Mutating an antibody Fv against a Campylobacterales arsenate reductase

The starting design was an antibody Fv set against arsenate reductase (glutaredoxin) from Campylobacterales, with its heavy chain lying over an acidic helix near the target's C-terminus.

Target: MSTIEIWHNNRCSKSRAAFNYLKEHDYSIVVREYLKELPSREELQLVLTKLNSKPSEIIRKKEKLFRELNLKDASEEELLEAMIKHPKLIERPIVVRADRAIIARPLELIEEIL

Starting design: VH: QVQLVQSGAEVKKPGSSVKVSCKASGGTSNRKILSWVRQAPGQGLEWMGWIVRTRGTTNYAQKFQGRVIITADESSNTAYMELNSLKSEDTAVYYCAKYNFGLGGGINSGNGKFLDIWGQGTMVTVSS VL: DIVLTQTPLSLPVSLGDQASISCRSSQSLLESNGNNVLHWYLQKPGQSPKLLIYKTSNRASGVPDRFSGSGSGTDFTLKISRVEAEDLGVYFCSQTDDNLRVTFGAGTKLELK

Predicted structure:
């Protein structure tokens, strides 16, 4: 038995699809409401390790805020800091199981960690 | 030691069907999404579709919608690609391939979503 | 539907030459949900394609540093600084979209003149 954590934004259709998929298939789910309880640097770094990803690979580059903060040429450290300060910049949904994680875009990628 | 081993070459008549198998062995058995790609002689690569082996969910390239059926038998770690109503232009080498998603321990491949493990290919010749 | 256009389709070279291959995308790959990136494969005669460059500029394991990739948006380039005999074959650019659908360029055959 493995508990699955989902970094969930209920306003995001892909996030809702992943949550419903996990529920419909009887997985034990912990909902991480990362926009309400903001992640620490340490938590974000841990999930990046589980994703095997750099900040630049998970930051939402099409967000207005990305352009407004002038992040186009930012370093990886600057991108990490931006996501800590502005968690809406974090791509969702992140689905975490034990020491692995994936961004379920498309939904079917969720199968890679189940 | 990751391998995808495909079934042998086939010669088919126009109007018939072919079903090519792809068996995973070694360290790739836990990768659940598998694609089929074909290559006509002297030509480029064409992606045909993917399957989630554990669920049977598929996604097909528009060109092959209605003619291709991709299936899997998880108990044998084998995927299949069936192409119906064969024509001479379906003469090609058919490859199965698996994506790398960077999950755990990969060399900075991150969310690359590239096809990194390829089968040896199966030649299908359609001739009268 | 994303279309990748490679130029040239045939690239005759002498050993030791610099070679450059272009891939142009019908749509920007730079900011398509951050997940649409360009890859390069090499297919040697009689072999399956092998990953050469991923995410525009990252060399796959075991790929010599004479191979480099660059580009942004819709225009991408693969360069070989000094062509060796083992580099001969067909080069394909490729992209994978947000639904894991894959497109390939038509290929560039690198061959001795």
């Amino acid at each position: 038995m493995s508990t699955i954590e989902i970094w969930h934004n209920n306003r995001c259709s892909k996030s809702r699809a992943a949550f419903n998929y996990l529920k419909e298939h009887d997985y034990s789910i912990v909902v991480r409401e990362y926009l309400k309880e903001l992640p620490s640097r340490e938590e974000l770094q841990l999930v990046l390790t589980k994703l095997n990803s750099k900040p630049s690979e998970i930051i939402r580059k099409k967000e207005k805020l990305f352009r407004e903060l002038n992040l186009k040429d930012a370093s990886e450290e600057e991108l990490l800091e931006a996501m800590i300060k502005h968690p809406k910049l974090i791509e969702r949904p992140i689905v975490v199981r034990a020491d692995r994680a994936i961004i379920a875009r498309p939904l079917e990628l969720i199968e890679e960690i189940l | 030691q990751v391998q995808l081993v495909q079934s042998g070459a086939e010669v088919k008549k126009p109007g018939s069907s072919v079903k090519v198998s792809c068996k995973a062995s070694g360290g790739t058995s836990n990768r659940k999404i598998l694609s089929w790609v074909r290559q006509a002689p002297g030509q480029g690569l064409e992606w045909m579709g993917w399957i989630v082996r554990t669920r049977g969910t598929t996604n097909y390239a528009q060109k092959f919608q209605g003619r291709v059926i991709i299936t899997a038998d998880e108990s044998s770690n084998t995927a299949y690609m069936e192409l119906n109503s064969l024509k001479s232009e379906d003469t090609a080498v058919y490859y199965c391939a698996k994506y790398n998603f960077g999950l755990g321990g990969g060399i900075n491949s991150g969310n690359g979503k590239f096809l990194d493990i390829w089968g040896q290919g199966t030649m299908v010749t359609v001739s009268s | 539907d994303i279309v990748l256009t490679q130029t040239p389709l045939s690239l005759p070279v002498s050993l030791g030459d610099q070679a450059s291959i272009s891939c142009r995308s019908s749509q920007s790959l730079l900011e398509s949900n951050g997940n649409n990136v360009l890859h390069w494969y090499l297919q040697k005669p009689g072999q399956s394609p092998k990953l050469l460059i991923y995410k525009t500029s990252n060399r796959a394991s075991g790929v010599p540093d004479r191979f480099s990739g660059s580009g942004s948006g819709t225009d991408f380039t693969l360069k070989i600084s000094r062509v060796e005999a083992e580099d001969l074959g067909v080069y394909f650019c490729s992209q994978t979209d947000d639904n894991l659908r894959v497109t390939f360029g038509a290929g560039t055959k690198l061959e001795l003149k």

Numbering is sequential along each chain, and binder residues are labelled heavy or light. Nothing was measured in a laboratory: every structure and outcome was computed.

Heavy CDR-H1 and CDR-H2 met the target's Glu108, Leu109, Glu111 and Glu112, while CDR-H3 reached its Asn52, Ile102 and Arg105. Light Lys55 paired with target Glu57, and light Leu100 rested on target Pro106 and Leu109. Each round mutated the best design so far, the parent sequence.

Round 1. In the heavy Ile33→Tyr/light Asp98→Met variant, predicted binding was far weaker than in the parent sequence. Heavy Ile33 (CDR-H1) had packed against target Glu108 and Leu109, while light Asp98 (CDR-L3) only grazed target Arg105 and Pro106. The variant could not be placed reliably, leaving the cause unknown.

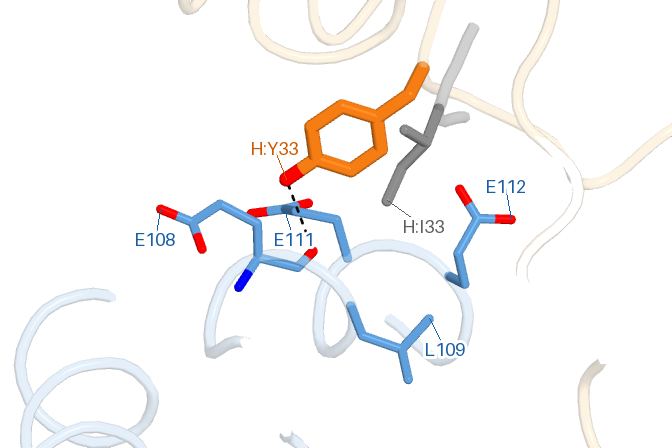
Heavy Ile33→Tyr near target Glu108, Leu109, Glu111 and Glu112, with the old side chain gray, the new one orange and target residues blue. Throughout, dashed lines are the polar contacts of just the one model drawn; the text counts only contacts that most of the models share.

Round 2. Heavy Ile33→Lys/light Lys55→Tyr was expected to lower affinity sharply. Again no dependable pose emerged. The pair put a charge where heavy Ile33 had met target Leu109 and removed the CDR-L2 salt bridge to target Glu57; either might have mattered.

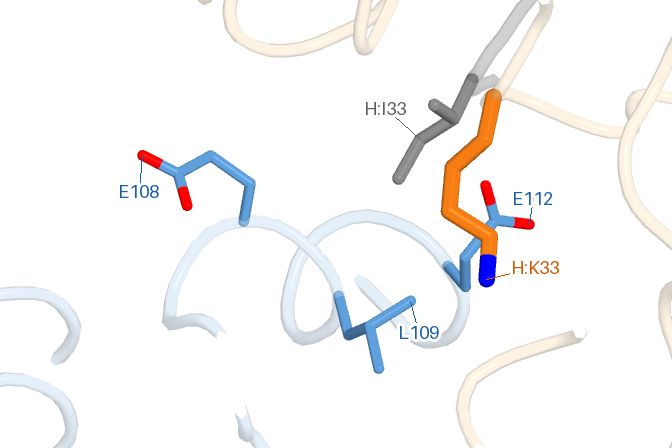
Heavy Ile33→Lys, overlaid on the earlier pose, near target Glu108, Leu109 and Glu112.

Round 3. With heavy Gly102→Arg/Leu103→Asp, modelled affinity seemed about the same. These CDR-H3 positions gave up a backbone hydrogen bond to target Asn52 and packing against target Ile102 and Glu112. The new arginine lay against the like-charged target Arg100, and the aspartate touched little. The contacts did not explain this tolerance, and the parent sequence stayed.

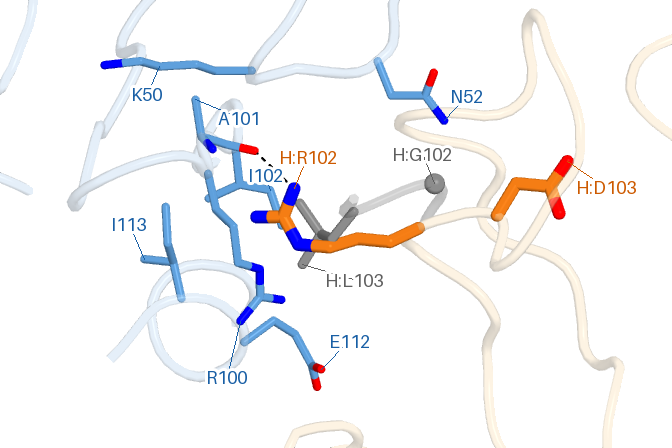
Heavy Gly102→Arg/Leu103→Asp near target Asn52, Arg100, Ile102 and Glu112.

Round 4. For predicted binding, heavy Asn108→Arg was beneficial and was carried forward. The CDR-H3 asparagine had made no lasting contact. Arginine reached target Asn52, Lys54 and Glu57, forming a salt bridge with the last, while heavy Ser109 gained hydrogen bonds to the target's backbone. These gains apparently outweighed repulsion from target Lys54.

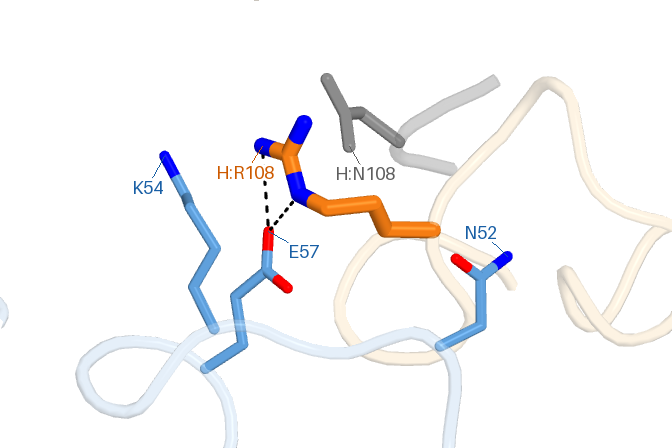
Heavy Asn108→Arg near target Asn52, Lys54 and Glu57, with the old binder overlaid on the new pose.

Round 5. According to the model, heavy Arg31→Lys likely diminished binding, so it was dropped. Both side chains merely brushed target Glu112 from CDR-H1. Elsewhere, heavy Arg108 lost its salt bridge to target Glu57, suggesting an indirect cost.

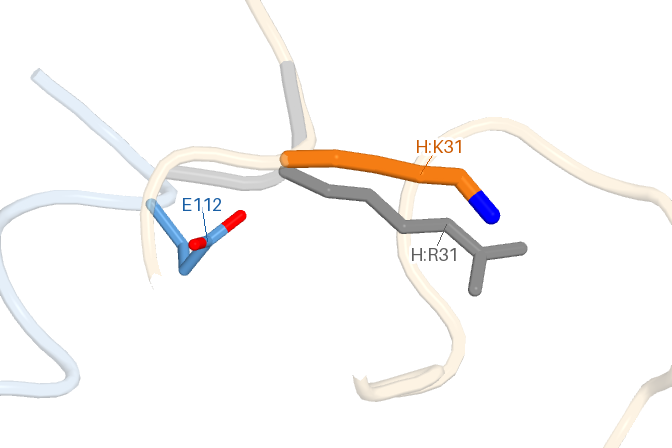
Heavy Arg31→Lys near target Glu112.

Round 6. Modelled with the target, the heavy Asn30→Ser/light Asp98→Glu variant seemed about as good a binder as the parent sequence, which was retained. Both positions stayed peripheral, the heavy one near target Glu112 and the light one near target Arg105 and Pro106, plausibly explaining the indifference.

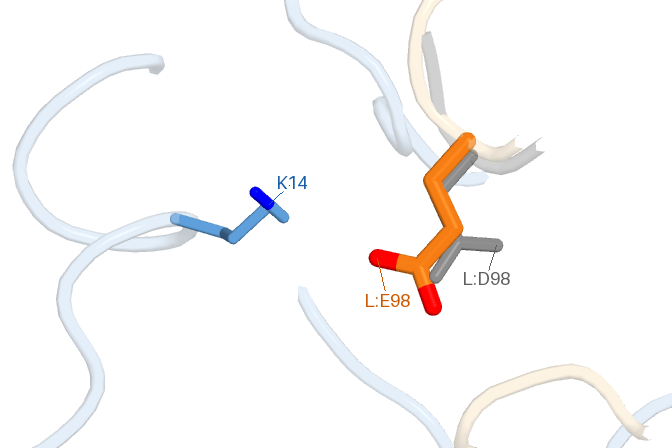
Light Asp98→Glu with target Lys14.

Round 7. In the heavy Ile33→Phe/Arg55→Asn variant, computed binding was stronger, making it the new parent sequence. Isoleucine had by now packed only against target Glu108; the broader phenylalanine also covered target Leu109 and Glu112. In CDR-H2, asparagine surrendered arginine's salt bridge to target Glu111 and its contacts with target Tyr21 and His25, keeping only a light touch. Better packing was a plausible cause, though neither mutation was isolated.

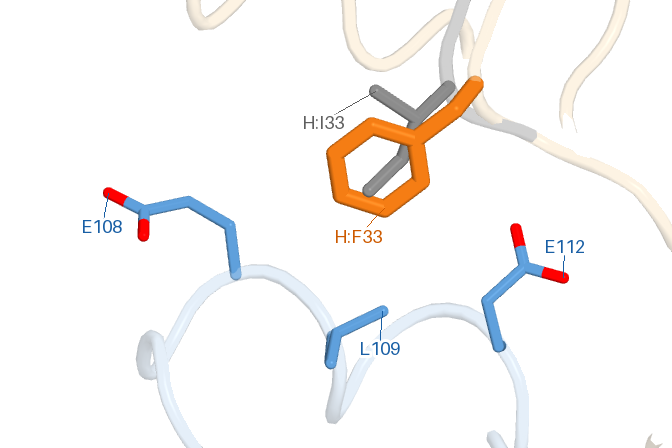
Heavy Ile33→Phe near target Glu108, Leu109 and Glu112.

Round 8. Heavy Asn55→Asp/Thr57→Lys was expected to lower affinity and was not kept. Where threonine had scarcely reached target Glu108 from CDR-H2, lysine formed a salt bridge. However, the aspartate brought negative charge close to target Glu111, possibly outweighing that gain.

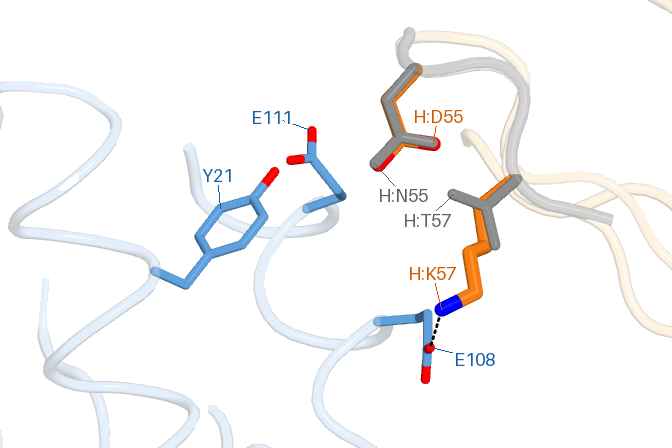
Heavy Asn55→Asp/Thr57→Lys near target Tyr21, Glu108 and Glu111.

Round 9. With light Glu31→Asp/Asn99→Asp, predicted affinity seemed higher, and both mutations entered the parent sequence. Light position 31 (CDR-L1) kept its backbone hydrogen bond to target Lys62, and light position 99 (CDR-L3) still just skimmed target Pro106. Light Asn33 and Asn35 lost hydrogen bonds to target Glu57's backbone, so the contacts left the gain unexplained.

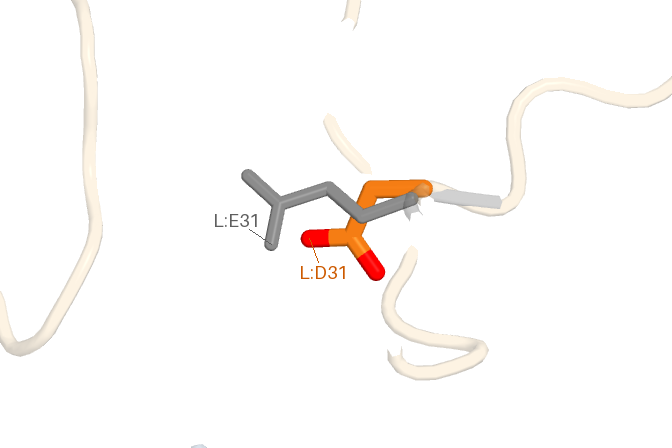
Light Glu31→Asp, with no target residue near enough to draw.

Round 10. For computed binding, heavy Asn55→Asp alone was detrimental and was discarded. In the current parent sequence, the asparagine hydrogen-bonded to target Tyr21. Aspartate lost that bond and sat near target Glu111, supporting the repulsion suspected in round 8.

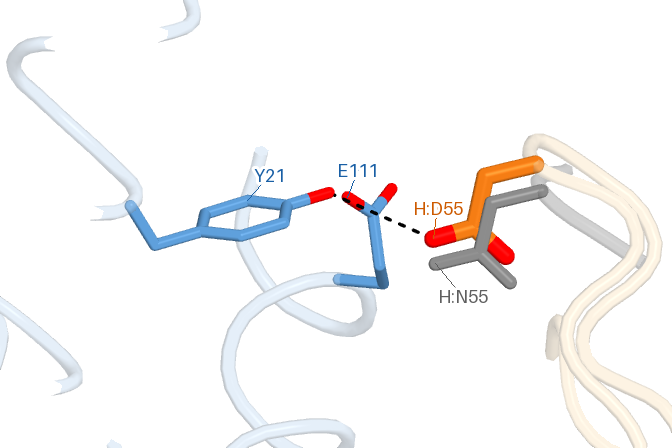
Heavy Asn55→Asp near target Tyr21 and Glu111.

Round 11. The model indicated that heavy Gly102→Val likely diminished binding severely. The backbone hydrogen bond to target Asn52 disappeared, as did heavy Arg108's salt bridge. Since arginine had been tolerated here in round 3's pair, size alone was an unlikely cause; valine's branching near the backbone may have distorted CDR-H3.

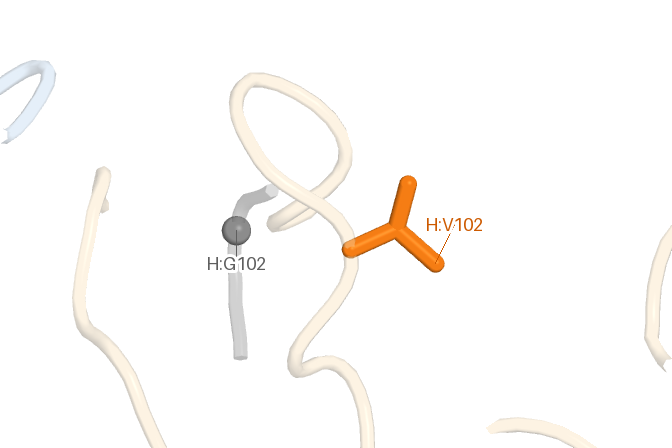
Heavy Gly102→Val, with the old binder overlaid on the new pose and no target residue within drawing range.

Round 12. The modelled heavy Arg108→Asp/light Asp31→Trp variant seemed a weaker binder and was set aside. Aspartate made no stable contact where arginine had bridged to target Glu57. Tryptophan packed against target Lys62 in place of a backbone hydrogen bond. The charge reversal was the likelier culprit, though it was not tested alone.

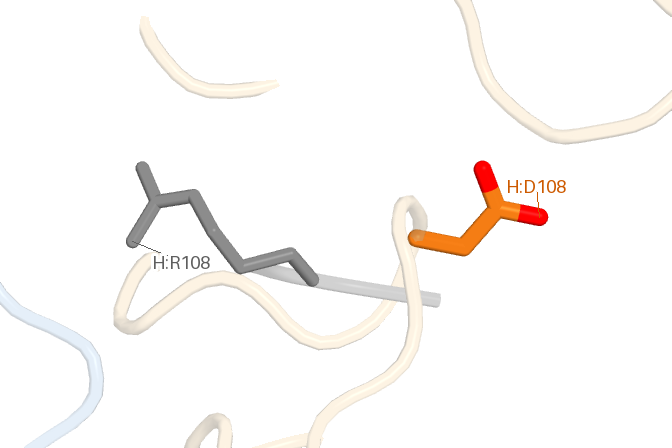
Heavy Arg108→Asp, with the old binder overlaid on the new pose and no target residue close enough to show.

Round 13. In the heavy Val52→Tyr variant, predicted binding was much weaker. Tyrosine, like valine, packed against target Glu108 and Glu111 from CDR-H2. But heavy Lys32 lost its hydrogen bonds to target Glu111 and Glu112, and heavy Phe33 left the latter. The larger ring probably displaced CDR-H1, and gains elsewhere did not compensate.

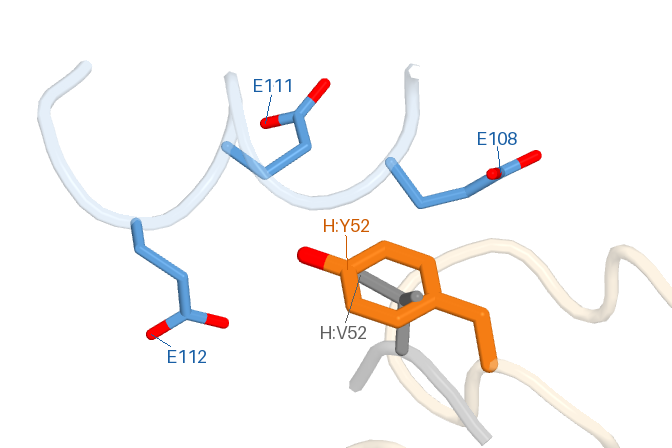
Heavy Val52→Tyr near target Glu108, Glu111 and Glu112.

Round 14. Heavy Leu103→Met was expected to reduce affinity and was not adopted. Methionine preserved leucine's packing against target Ile102 and Glu112, yet heavy Arg108 lost its salt bridge and its contact with target Lys54. A shift within CDR-H3 may have been responsible.

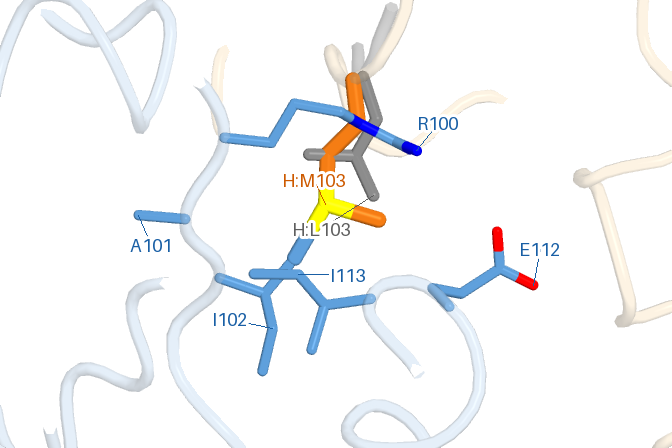
Heavy Leu103→Met near target Arg100, Ile102 and Glu112.

Round 15. With heavy Gly110→His/light Asn35→Glu, computed affinity seemed far lower. Replacing a glycine that hardly touched the target, the CDR-H3 histidine hydrogen-bonded to target Ser53 and packed against target Glu57. The CDR-L1 glutamate lost asparagine's hydrogen bond to target Lys61. That loss or a reshaped heavy loop could have contributed.

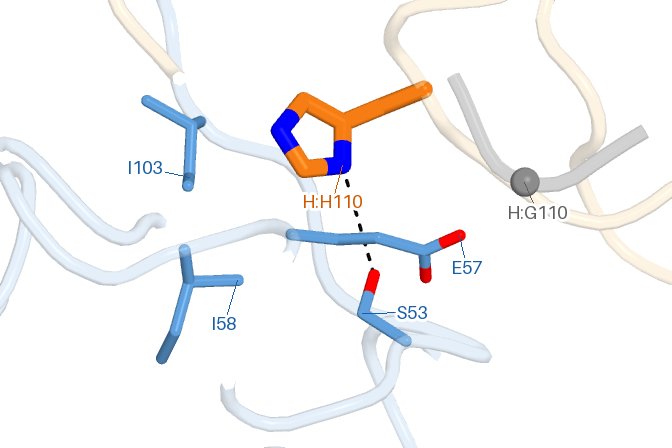
Heavy Gly110→His near target Ser53, Glu57 and Ile58, with the old binder overlaid on the new pose.

Round 16. For modelled binding, heavy Asn111→Tyr/light Asn33→Asp was highly detrimental. The CDR-H3 tyrosine turned a glancing contact with target Glu57 into packing. Light Asn33 (CDR-L1), however, had hydrogen-bonded to target Glu91 and the backbone of target Ile59. Aspartate lost both bonds and faced a like charge, a plausible but unisolated cause.

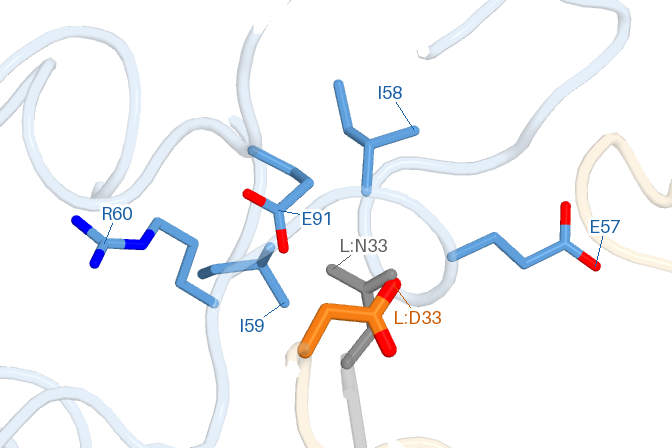
Light Asn33→Asp near target Glu57, Ile59 and Glu91.

Round 17. By the model's account, heavy Asn55→Arg/Arg108→Asn, restoring both starting residues, likely diminished binding. Heavy Arg55 kept the hydrogen bond to target Tyr21 and regained its salt bridge to target Glu111, while heavy Asn108 lost hold of target Lys54 and Glu57. Together with round 4, this suggested that arginine was more useful at heavy position 108.

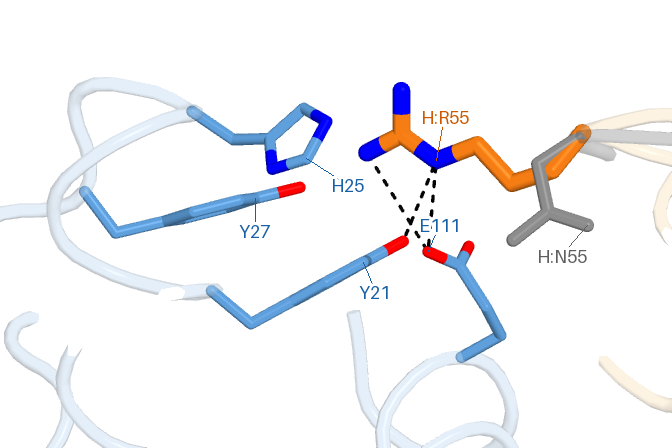
Heavy Asn55→Arg near target Tyr21, His25 and Glu111.

The best design was that of round 9, carrying heavy Ile33→Phe/Arg55→Asn/Asn108→Arg and light Glu31→Asp/Asn99→Asp. Its interface was modelled confidently, and its predicted binding far exceeded the starting design's.

Final design: VH: QVQLVQSGAEVKKPGSSVKVSCKASGGTSNRKFLSWVRQAPGQGLEWMGWIVRTNGTTNYAQKFQGRVIITADESSNTAYMELNSLKSEDTAVYYCAKYNFGLGGGIRSGNGKFLDIWGQGTMVTVSS VL: DIVLTQTPLSLPVSLGDQASISCRSSQSLLDSNGNNVLHWYLQKPGQSPKLLIYKTSNRASGVPDRFSGSGSGTDFTLKISRVEAEDLGVYFCSQTDDDLRVTFGAGTKLELK

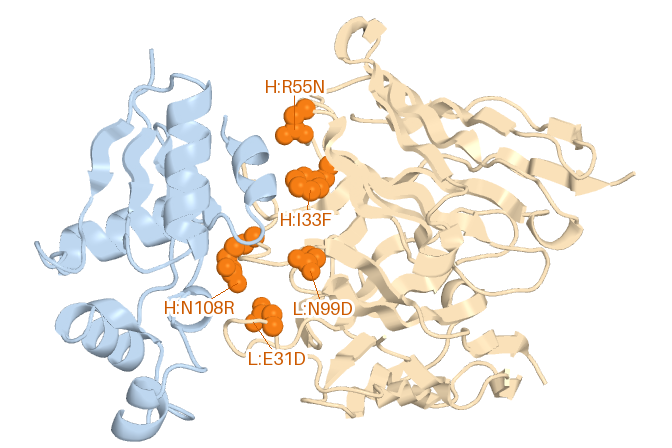
The final complex, with the target pale blue, the binder pale orange and side chains differing from the start as orange spheres.

Against the target's helix from Glu108 to Glu112, the predictions favored hydrophobic packing from heavy Phe33, Trp50, Phe101, Leu103 and a compact Val52, with hydrogen bonds from heavy Lys32 and Thr54, although several of these were never varied. Near target Asn52 and Glu57, they favored a flexible heavy Gly102 and a long, positive heavy Arg108, whose salt bridge vanished in several variants predicted to be weaker. Neutral amides suited heavy Asn55, light Asn33 and light Asn35, facing target Tyr21, Glu91 and Lys61 respectively. The two added light-chain aspartates were favored as a pair, for unclear reasons. The predictions argued against tyrosine at heavy 52, valine at heavy 102, methionine at heavy 103 and lysine at heavy 31, and against acidic side chains beside target Glu111 or, less certainly, target Glu57 and Glu91.